The target was a small ribosomal subunit protein uS10 domain-containing protein from a Thermoprotei archaeon.

Target sequence: MIVIRIQSTVYEDMYTLCSEIADMCKKLGINVKGPIYLPTKVLVLKYRRRKKLKVYRCKMFIECNESEFRRLLKTIEIPKTIRMEITVTRASHRESTH

Starting antibody Fv, with heavy (HC) and light (LC) chains each numbered sequentially: VH: EVQLVESGGGLVQPGGSLRLSCAASGFTDSIYYMHWVRQAPGKGLEWVARIFTGSGFARYADSVKGRFTISADTSKNTAYLQMNSLRAEDTAVYYCAKQPILDRGATPDVWGQGTLVTVSS VL: DIQMTQSPSSLSASVGDRVTITCRASQDIYYLGDDFLAWYQQKPGKAPKLLIYWASNLQSGVPSRFSGSGSGTDFTLTISSLQPEDFATYYCQQSYQSPWTFGQGTKVEIK

Predicted structure:
Amino acid sequence: MIVIRIQSTVYEDMYTLCSEIADMCKKLGINVKGPIYLPTKVLVLKYRRRKKLKVYRCKMFIECNESEFRRLLKTIEIPKTIRMEITVTRASHRESTH
Amino acid sequence: EVQLVESGGGLVQPGGSLRLSCAASGFTDSIYYMHWVRQAPGKGLEWVARIFTGSGFARYADSVKGRFTISADTSKNTAYLQMNSLRAEDTAVYYCAKQPILDRGATPDVWGQGTLVTVSS
Amino acid sequence: DIQMTQSPSSLSASVGDRVTITCRASQDIYYLGDDFLAWYQQKPGKAPKLLIYWASNLQSGVPSRFSGSGSGTDFTLTISSLQPEDFATYYCQQSYQSPWTFGQGTKVEIK
Repeated sequence: MIVIRIQSTVYEDMYTLCSEIADMCKKLGINVKGPIYLPTKVLVLKYRRRKKLKVYRCKMFIECNESEFRRLLKTIEIPKTIRMEITVTRASHRESTH
Repeated sequence: EVQLVESGGGLVQPGGSLRLSCAASGFTDSIYYMHWVRQAPGKGLEWVARIFTGSGFARYADSVKGRFTISADTSKNTAYLQMNSLRAEDTAVYYCAKQPILDRGATPDVWGQGTLVTVSS
Repeated sequence: DIQMTQSPSSLSASVGDRVTITCRASQDIYYLGDDFLAWYQQKPGKAPKLLIYWASNLQSGVPSRFSGSGSGTDFTLTISSLQPEDFATYYCQQSYQSPWTFGQGTKVEIK
């Protein structure tokens, strides 16, 4: 099980990336849960004019092994504004094959 | 054998429009990326646009944003480039190029023969 | 945008010569174990033909005299023994991020 957390200060970048991953997984027969759009974080920049920075977030659960996921990531262009956090869960039988 | 055939090029006046087609055949992939790349006479290669045929999401070079639209009809295995508000600097041979998913990721491995677009008064 | 700079812009060579062409990216194009650098051959009036993908992988059907090397920002295409059909223009290309960009090309001519 691969869990990805995608965030960006640009809504379109977060939304299109999540949609593209989900659609590609579906067409490839890879089970996916999500995209789950999380509440927007608001960060206050304390040393600049009280500006607020919005961080748009998404979470997805992808039923694939690490090798399949690396190949997927090499196909899809990830925008510069994206931060992606990738977690491999112990519920995945693919982890036990190392 | 994978083949790409471009069509729809021709002579057009500045401010005019053309629609290019890229017909794909000889492969079993249900989804892929299709790119348009152009080459002005005597010049190098310039990436123009790409589309993901699954979701239809597209990206464009800054030089063509707002004027060109890439689209795909997966039932016909055909991608299109709608070119509006054409300028002299859009004069080029336009190639389509197919990028597979998962294999050579992010690398087009098949190109069409190209179609010439000439923008002049 | 990532700028791709090729050197030389042109060269003259004889059949049998060893030819090297260099390509420099304005930033690192390495991602998840591979460099996102391709080499293409283009003959007049023809479409580009893929030679090398991911910096060093030979495309199927391309003669083994072609090889690619380098990593990060500096890349080289080598033709170990130039053949008559190899007189063409060669382009490097990055596919790391949009917009995809090409080197300006290197024309290989008969000496």

All structures and binding outcomes described here were computed, and none was measured.

## Step 1: HC A106R

Next to the starting design, the HC A106R variant was predicted to bind the target better. The alanine, in CDR-H3, had only grazed target K74 and T75. Arginine lay against target T75 and E77 and hydrogen-bonded to the backbone of L73, K74 and I76, where a helix gives way to a loop. Helix ends expose carbonyl oxygens that suit a long, positively charged donor, which probably explained the gain despite some lost packing nearby. This variant became the incumbent.

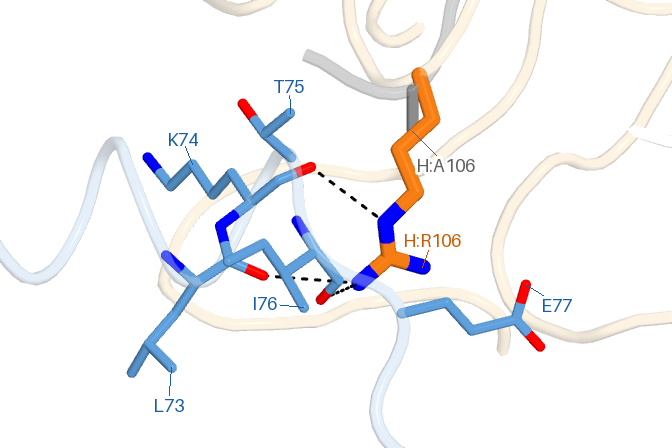
HC A106R beside target L73 through E77, with the old side chain gray, the new one orange and the target's residues blue. Each close-up shows one of several predicted models, with close polar atoms joined by dashes; the text follows the consensus of the predictions, so the two can differ.

## Step 2: HC Y33V/R106N

The change was HC Y33V/R106N, and the predicted verdict was strongly destabilizing for binding. HC Y33, in CDR-H1, had hydrogen-bonded to target E20 and rested against M24 and T75, while HC R106 had engaged the helix end. Neither replacement could be placed reliably against the target. Both shortened a side chain that reached a polar partner, but their effects could not be separated. The incumbent stayed.

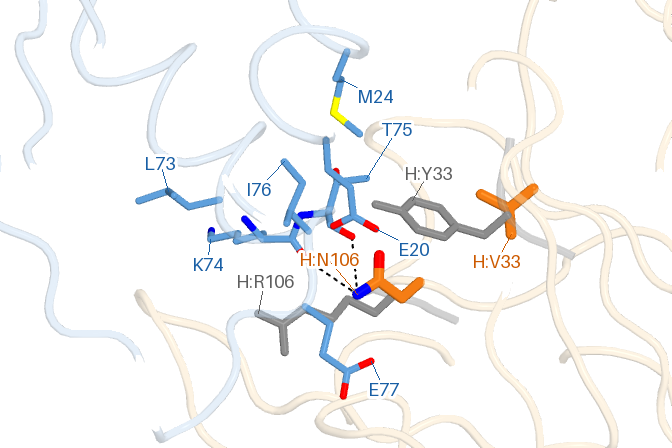
HC Y33V and R106N with target E20, M24 and L73 through E77.

## Step 3: HC R50L/LC G33Y

HC R50L/LC G33Y yielded a binder expected to grip the target less firmly than the incumbent. Leucine in CDR-H2 gave up the arginine's salt bridge to target E77 and found no lasting contact. Tyrosine in CDR-L1 leaned against target R70, which glycine had scarcely reached. Either the lost charge pair or the loss of a flexible glycine could have been responsible, and both mutations were dropped.

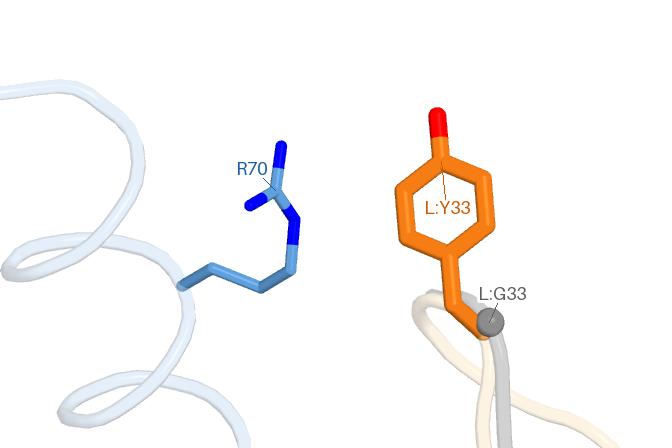
LC G33Y beside target R70.

## Step 4: HC Y32E/LC F36Y

Next to the incumbent, the HC Y32E/LC F36Y variant bound better in the prediction. HC position 32, in CDR-H1, made no persistent target contact before or after. In CDR-L1, LC F36 had rested against target K74, and tyrosine, with its added hydroxyl, hydrogen-bonded to that residue's backbone. The salt bridge to target E77 also passed from HC R50 to HC R59, and HC R106 shifted its backbone bonding toward T75.

The new hydrogen bond was a plausible source of the gain, although glutamate might have helped at a distance, given the target's many basic residues. Both mutations joined HC A106R in the incumbent.

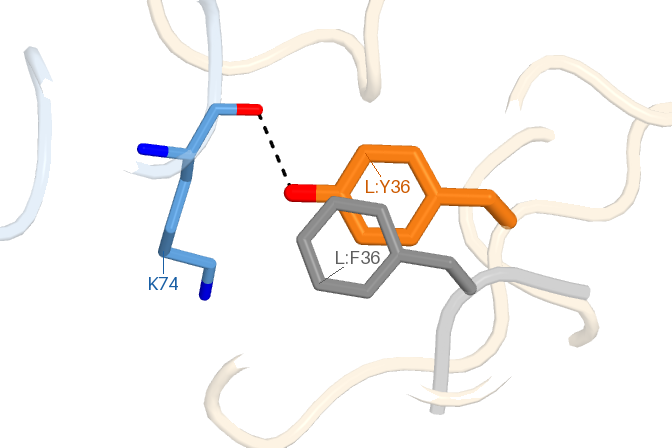
LC F36Y beside target K74.

## Step 5: HC Y33Q

The mutation HC Y33Q was computed to be destabilizing for binding. Tyrosine had hydrogen-bonded to target E20 and lain against T75, whereas glutamine held no consistent contact. HC I101 also lost its contact with target M24 and its backbone bond to T75. Glutamine can donate hydrogen bonds, so the ring's reach and rigidity seemed to matter too. The tyrosine was kept.

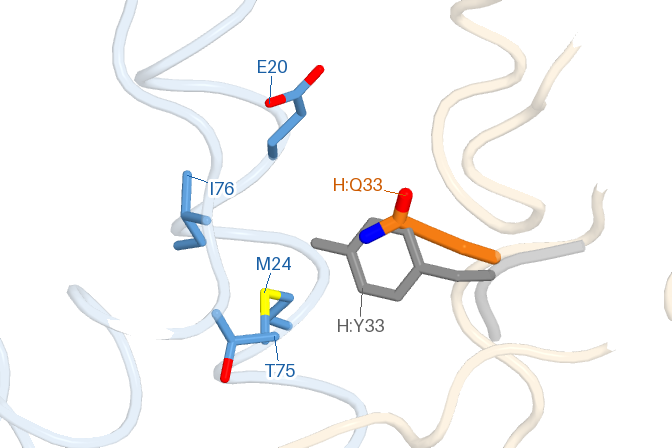
HC Y33Q with target E20, M24, T75 and I76.

## Step 6: HC Y33S

HC Y33S gave a binder predicted to hold the target less firmly than the incumbent. Serine retained a hydroxyl but lost the contacts with target E20 and T75, and HC F52 came away from target D23 and M24. As with glutamine, polarity without the ring was apparently insufficient. This suggested that HC Y33V had contributed to the loss in step 2. The incumbent was unchanged.

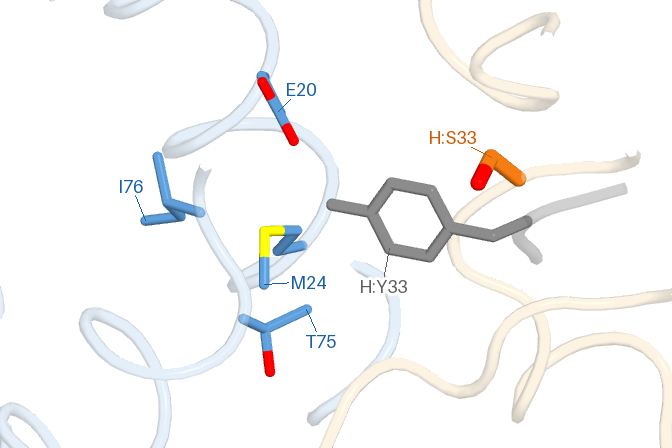
HC Y33S with target E20, M24, T75 and I76.

## Step 7: HC R59K

Next to the incumbent, the HC R59K variant was modelled as binding about equally well. Lysine in CDR-H2 preserved the salt bridge to target E77, though not the arginine's packing against it. Either positive side chain appeared able to serve this loop glutamate. With no clear gain, the arginine remained.

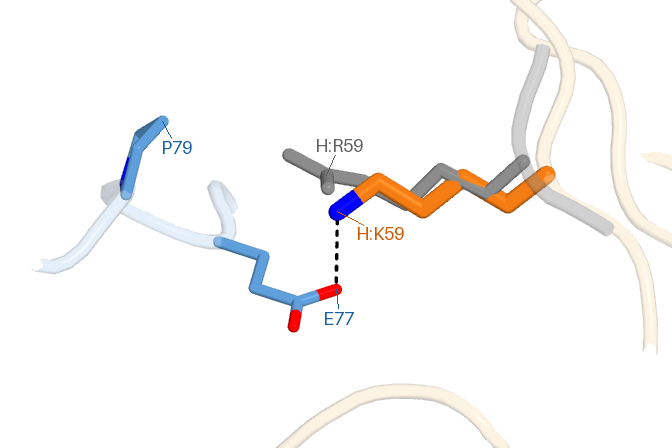
HC R59K near target E77 and P79.

## Step 8: HC D103E/LC L32Y

For HC D103E/LC L32Y, the predicted effect on binding was strongly destabilizing. HC D103, in CDR-H3, had formed a salt bridge with target R71, but the longer glutamate merely brushed T75. LC L32, in CDR-L1, had nestled against target L73 and K74 with a backbone hydrogen bond to R70. Tyrosine kept only packing against R70. Both larger side chains seemed to fit this helix poorly, though neither was tested alone. The pair was discarded.

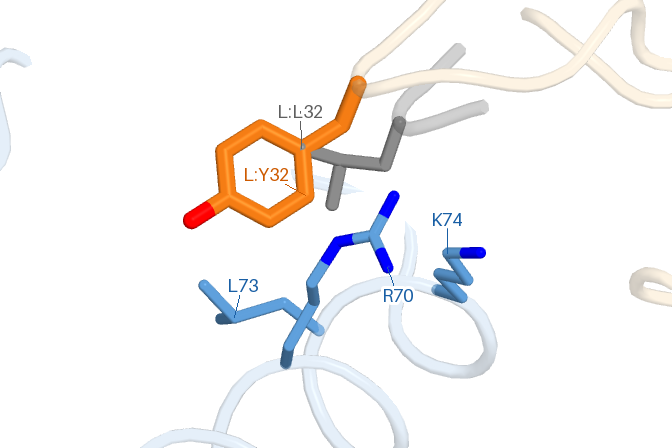
LC L32Y with target R70, L73 and K74.

## Step 9: HC R50G/I101T

HC R50G/I101T produced a binder expected to grip about as firmly as the incumbent. HC R50 was by now only marginally in touch with target E77, so glycine removed little. In CDR-H3, HC I101 had contacted target M24 and K27 and made a backbone hydrogen bond to T75, while threonine only skimmed M24, L28 and T75. HC E32, however, gained contact with target M24 and a salt bridge to K27, which may have compensated. Neither mutation was adopted.

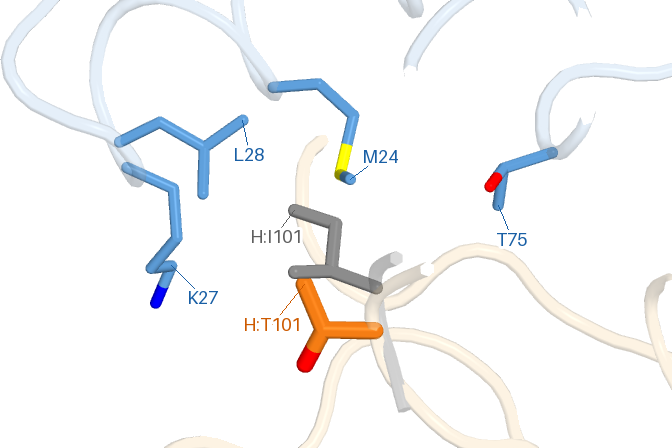
HC I101T with target M24, K27, L28 and T75.

## Step 10: HC S55Q

Next to the incumbent, the HC S55Q variant showed about the same predicted binding. The CDR-H2 serine had made a backbone hydrogen bond to target D23, and glutamine instead rested against S19 on the same helix. One modest contact seemed to substitute for another, and the serine stayed.

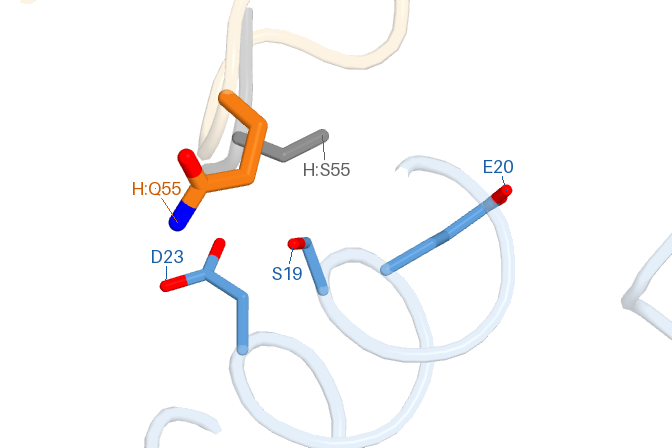
HC S55Q with target S19, E20 and D23.

## Step 11: HC F57N

The change was HC F57N, and the computed verdict was roughly neutral for binding. Phenylalanine in CDR-H2 had lain against target T16. Asparagine kept that contact and added hydrogen bonds to the T16 backbone and to E20. These brought no clear benefit, perhaps because such bonds largely replace ones made with water. The incumbent stood.

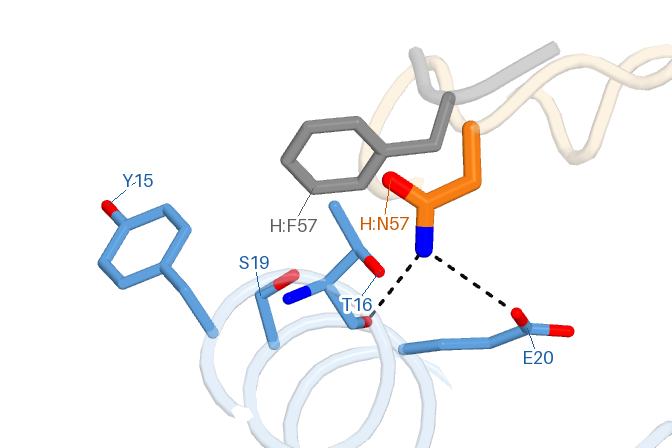
HC F57N with target Y15, T16, S19 and E20.

## Step 12: HC F57P

HC F57P yielded a binder whose predicted grip roughly matched the incumbent's. Proline sat against target T16 and E20, and HC R50 regained its salt bridge to E77. Since aromatic, amide and cyclic side chains all fared alike, the position appeared permissive. The mutation was not carried forward.

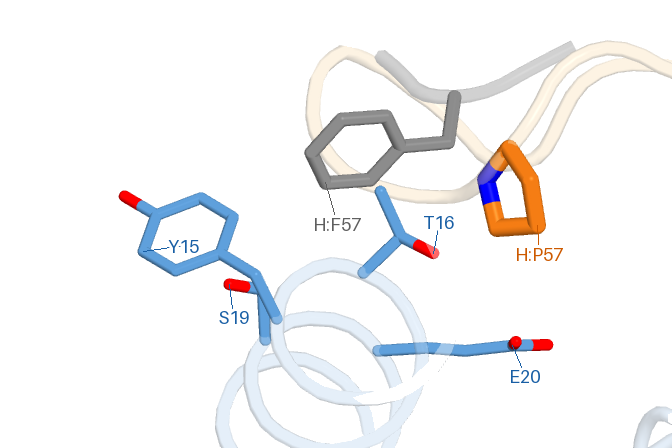
HC F57P with target Y15, T16, S19 and E20.

## Step 13: HC T53V

Next to the incumbent, the HC T53V variant was expected to bind about as well. The CDR-H2 threonine had no lasting target contact, and the similarly shaped valine only grazed target K27. Exchanging a hydroxyl for a methyl probably mattered little at the rim of the interface, and the threonine was retained.

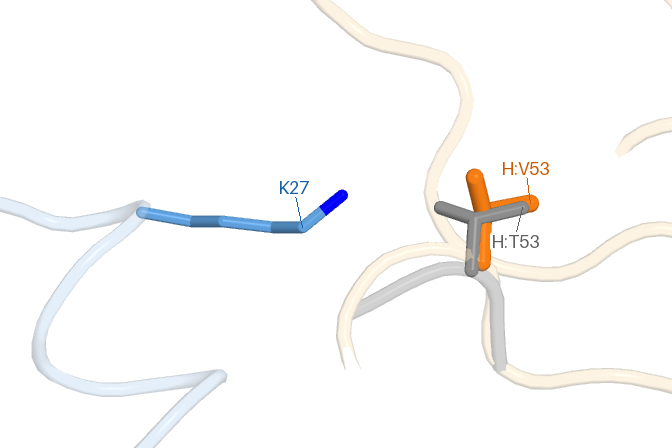
HC T53V near target K27.

## Step 14: LC Y31W/Y36H

The paired change LC Y31W/Y36H was predicted to destabilize binding. In CDR-L1, LC Y31 had lightly touched target L73, K74 and I78, whereas tryptophan hydrogen-bonded to the L73 backbone and pressed against I78. Histidine at LC 36 still touched target K74 but lost the tyrosine's bond to its backbone, and LC D34 lost packing against that lysine.

A poorer fit around K74 would agree with step 4, but HC R106 and LC L32 both gained backbone bonds there, so the contacts did not settle the cause. Both tyrosines stayed.

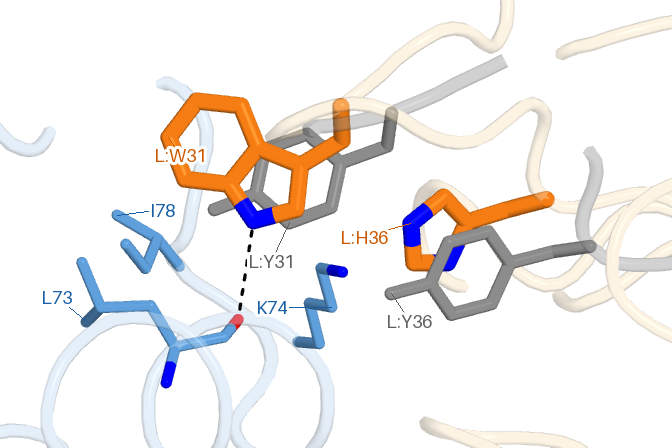
LC Y31W and Y36H with target L73, K74 and I78.

## Step 15: HC F57P/I101L

HC F57P/I101L gave a binder modelled as gripping about as firmly as the incumbent. Proline again met target T16 and E20. Leucine preserved the isoleucine's contacts with target M24 and K27 and its backbone bond to T75, and also reached L28. Because HC F57P had been neutral alone, this largely greasy patch seemed to accept either isomer. The incumbent was kept.

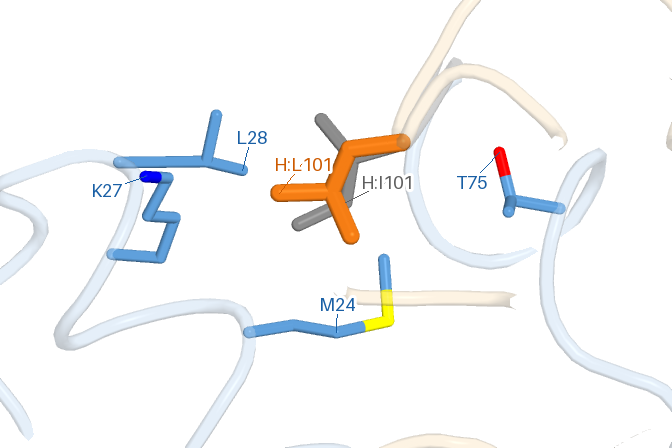
HC I101L with target M24, K27, L28 and T75.

## Step 16: HC R59K/L102Y

Next to the incumbent, the HC R59K/L102Y variant was predicted to bind worse. Lysine again maintained the salt bridge to target E77. In CDR-H3, tyrosine touched the same target residues as leucine had: L28, R71 and L72. Since HC R59K had been neutral alone, HC L102Y was the likelier cause. The contacts did not show why, although a bulky ring with a hydroxyl may have suited the space between the helices less well. Neither mutation was kept.

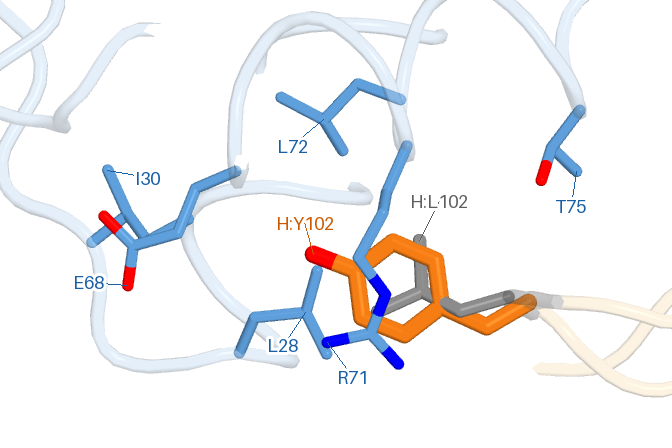
HC L102Y with target L28, I30, E68, R71, L72 and T75.

## The resulting design

The best design was the incumbent from step 4, carrying HC Y32E/A106R and LC F36Y. It was predicted to bind far better than the starting design, with moderate confidence in the modelled interface.

Final sequence: VH: EVQLVESGGGLVQPGGSLRLSCAASGFTDSIEYMHWVRQAPGKGLEWVARIFTGSGFARYADSVKGRFTISADTSKNTAYLQMNSLRAEDTAVYYCAKQPILDRGRTPDVWGQGTLVTVSS VL: DIQMTQSPSSLSASVGDRVTITCRASQDIYYLGDDYLAWYQQKPGKAPKLLIYWASNLQSGVPSRFSGSGSGTDFTLTISSLQPEDFATYYCQQSYQSPWTFGQGTKVEIK

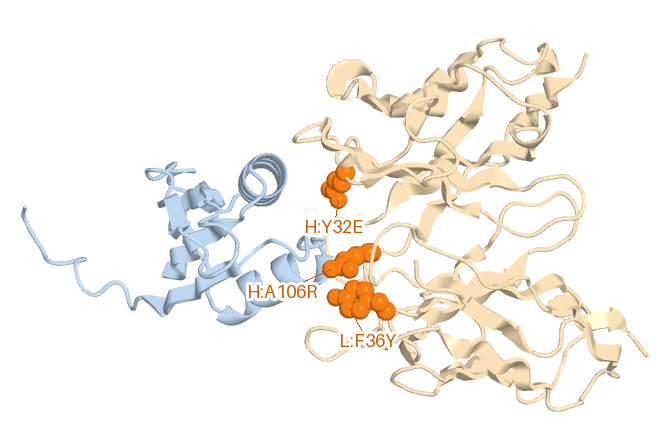
The whole final complex, with the target pale blue, the binder pale orange and side chains that differ from the start as orange spheres.

## What the target wanted

The predictions favored hydrogen-bond donors aimed at the target backbone from K74 to I76. Arginine at HC 106 had the clearest support, and tyrosine at LC 36 was supported only through paired mutations. Around this site, LC D34 paired with target K74 and LC W54 lay against it, although neither was varied. Target E77 met LC S98 and a positive charge at HC 59, where arginine and lysine served alike.

On the neighboring helix, the predictions favored tyrosine at HC 33, spanning target E20 and T75, alongside the unvaried HC F52. They also favored leucine over tyrosine at HC 102, against target L28 and L72. HC 101 accepted isoleucine or leucine, and even threonine in one pairing, while HC 53, 55 and 57 tolerated the replacements tried without gaining from them.

The predictions argued against shrinking HC Y33 and, less specifically, against the paired enlargement of HC D103 and LC L32 beside target R70 through K74. They also disfavored the pairs HC R50L/LC G33Y and LC Y31W/Y36H. Added bulk or extra hydrogen bonds alone did not ensure better predicted binding, and both gains came with new bonds to the backbone at the end of the target's helix.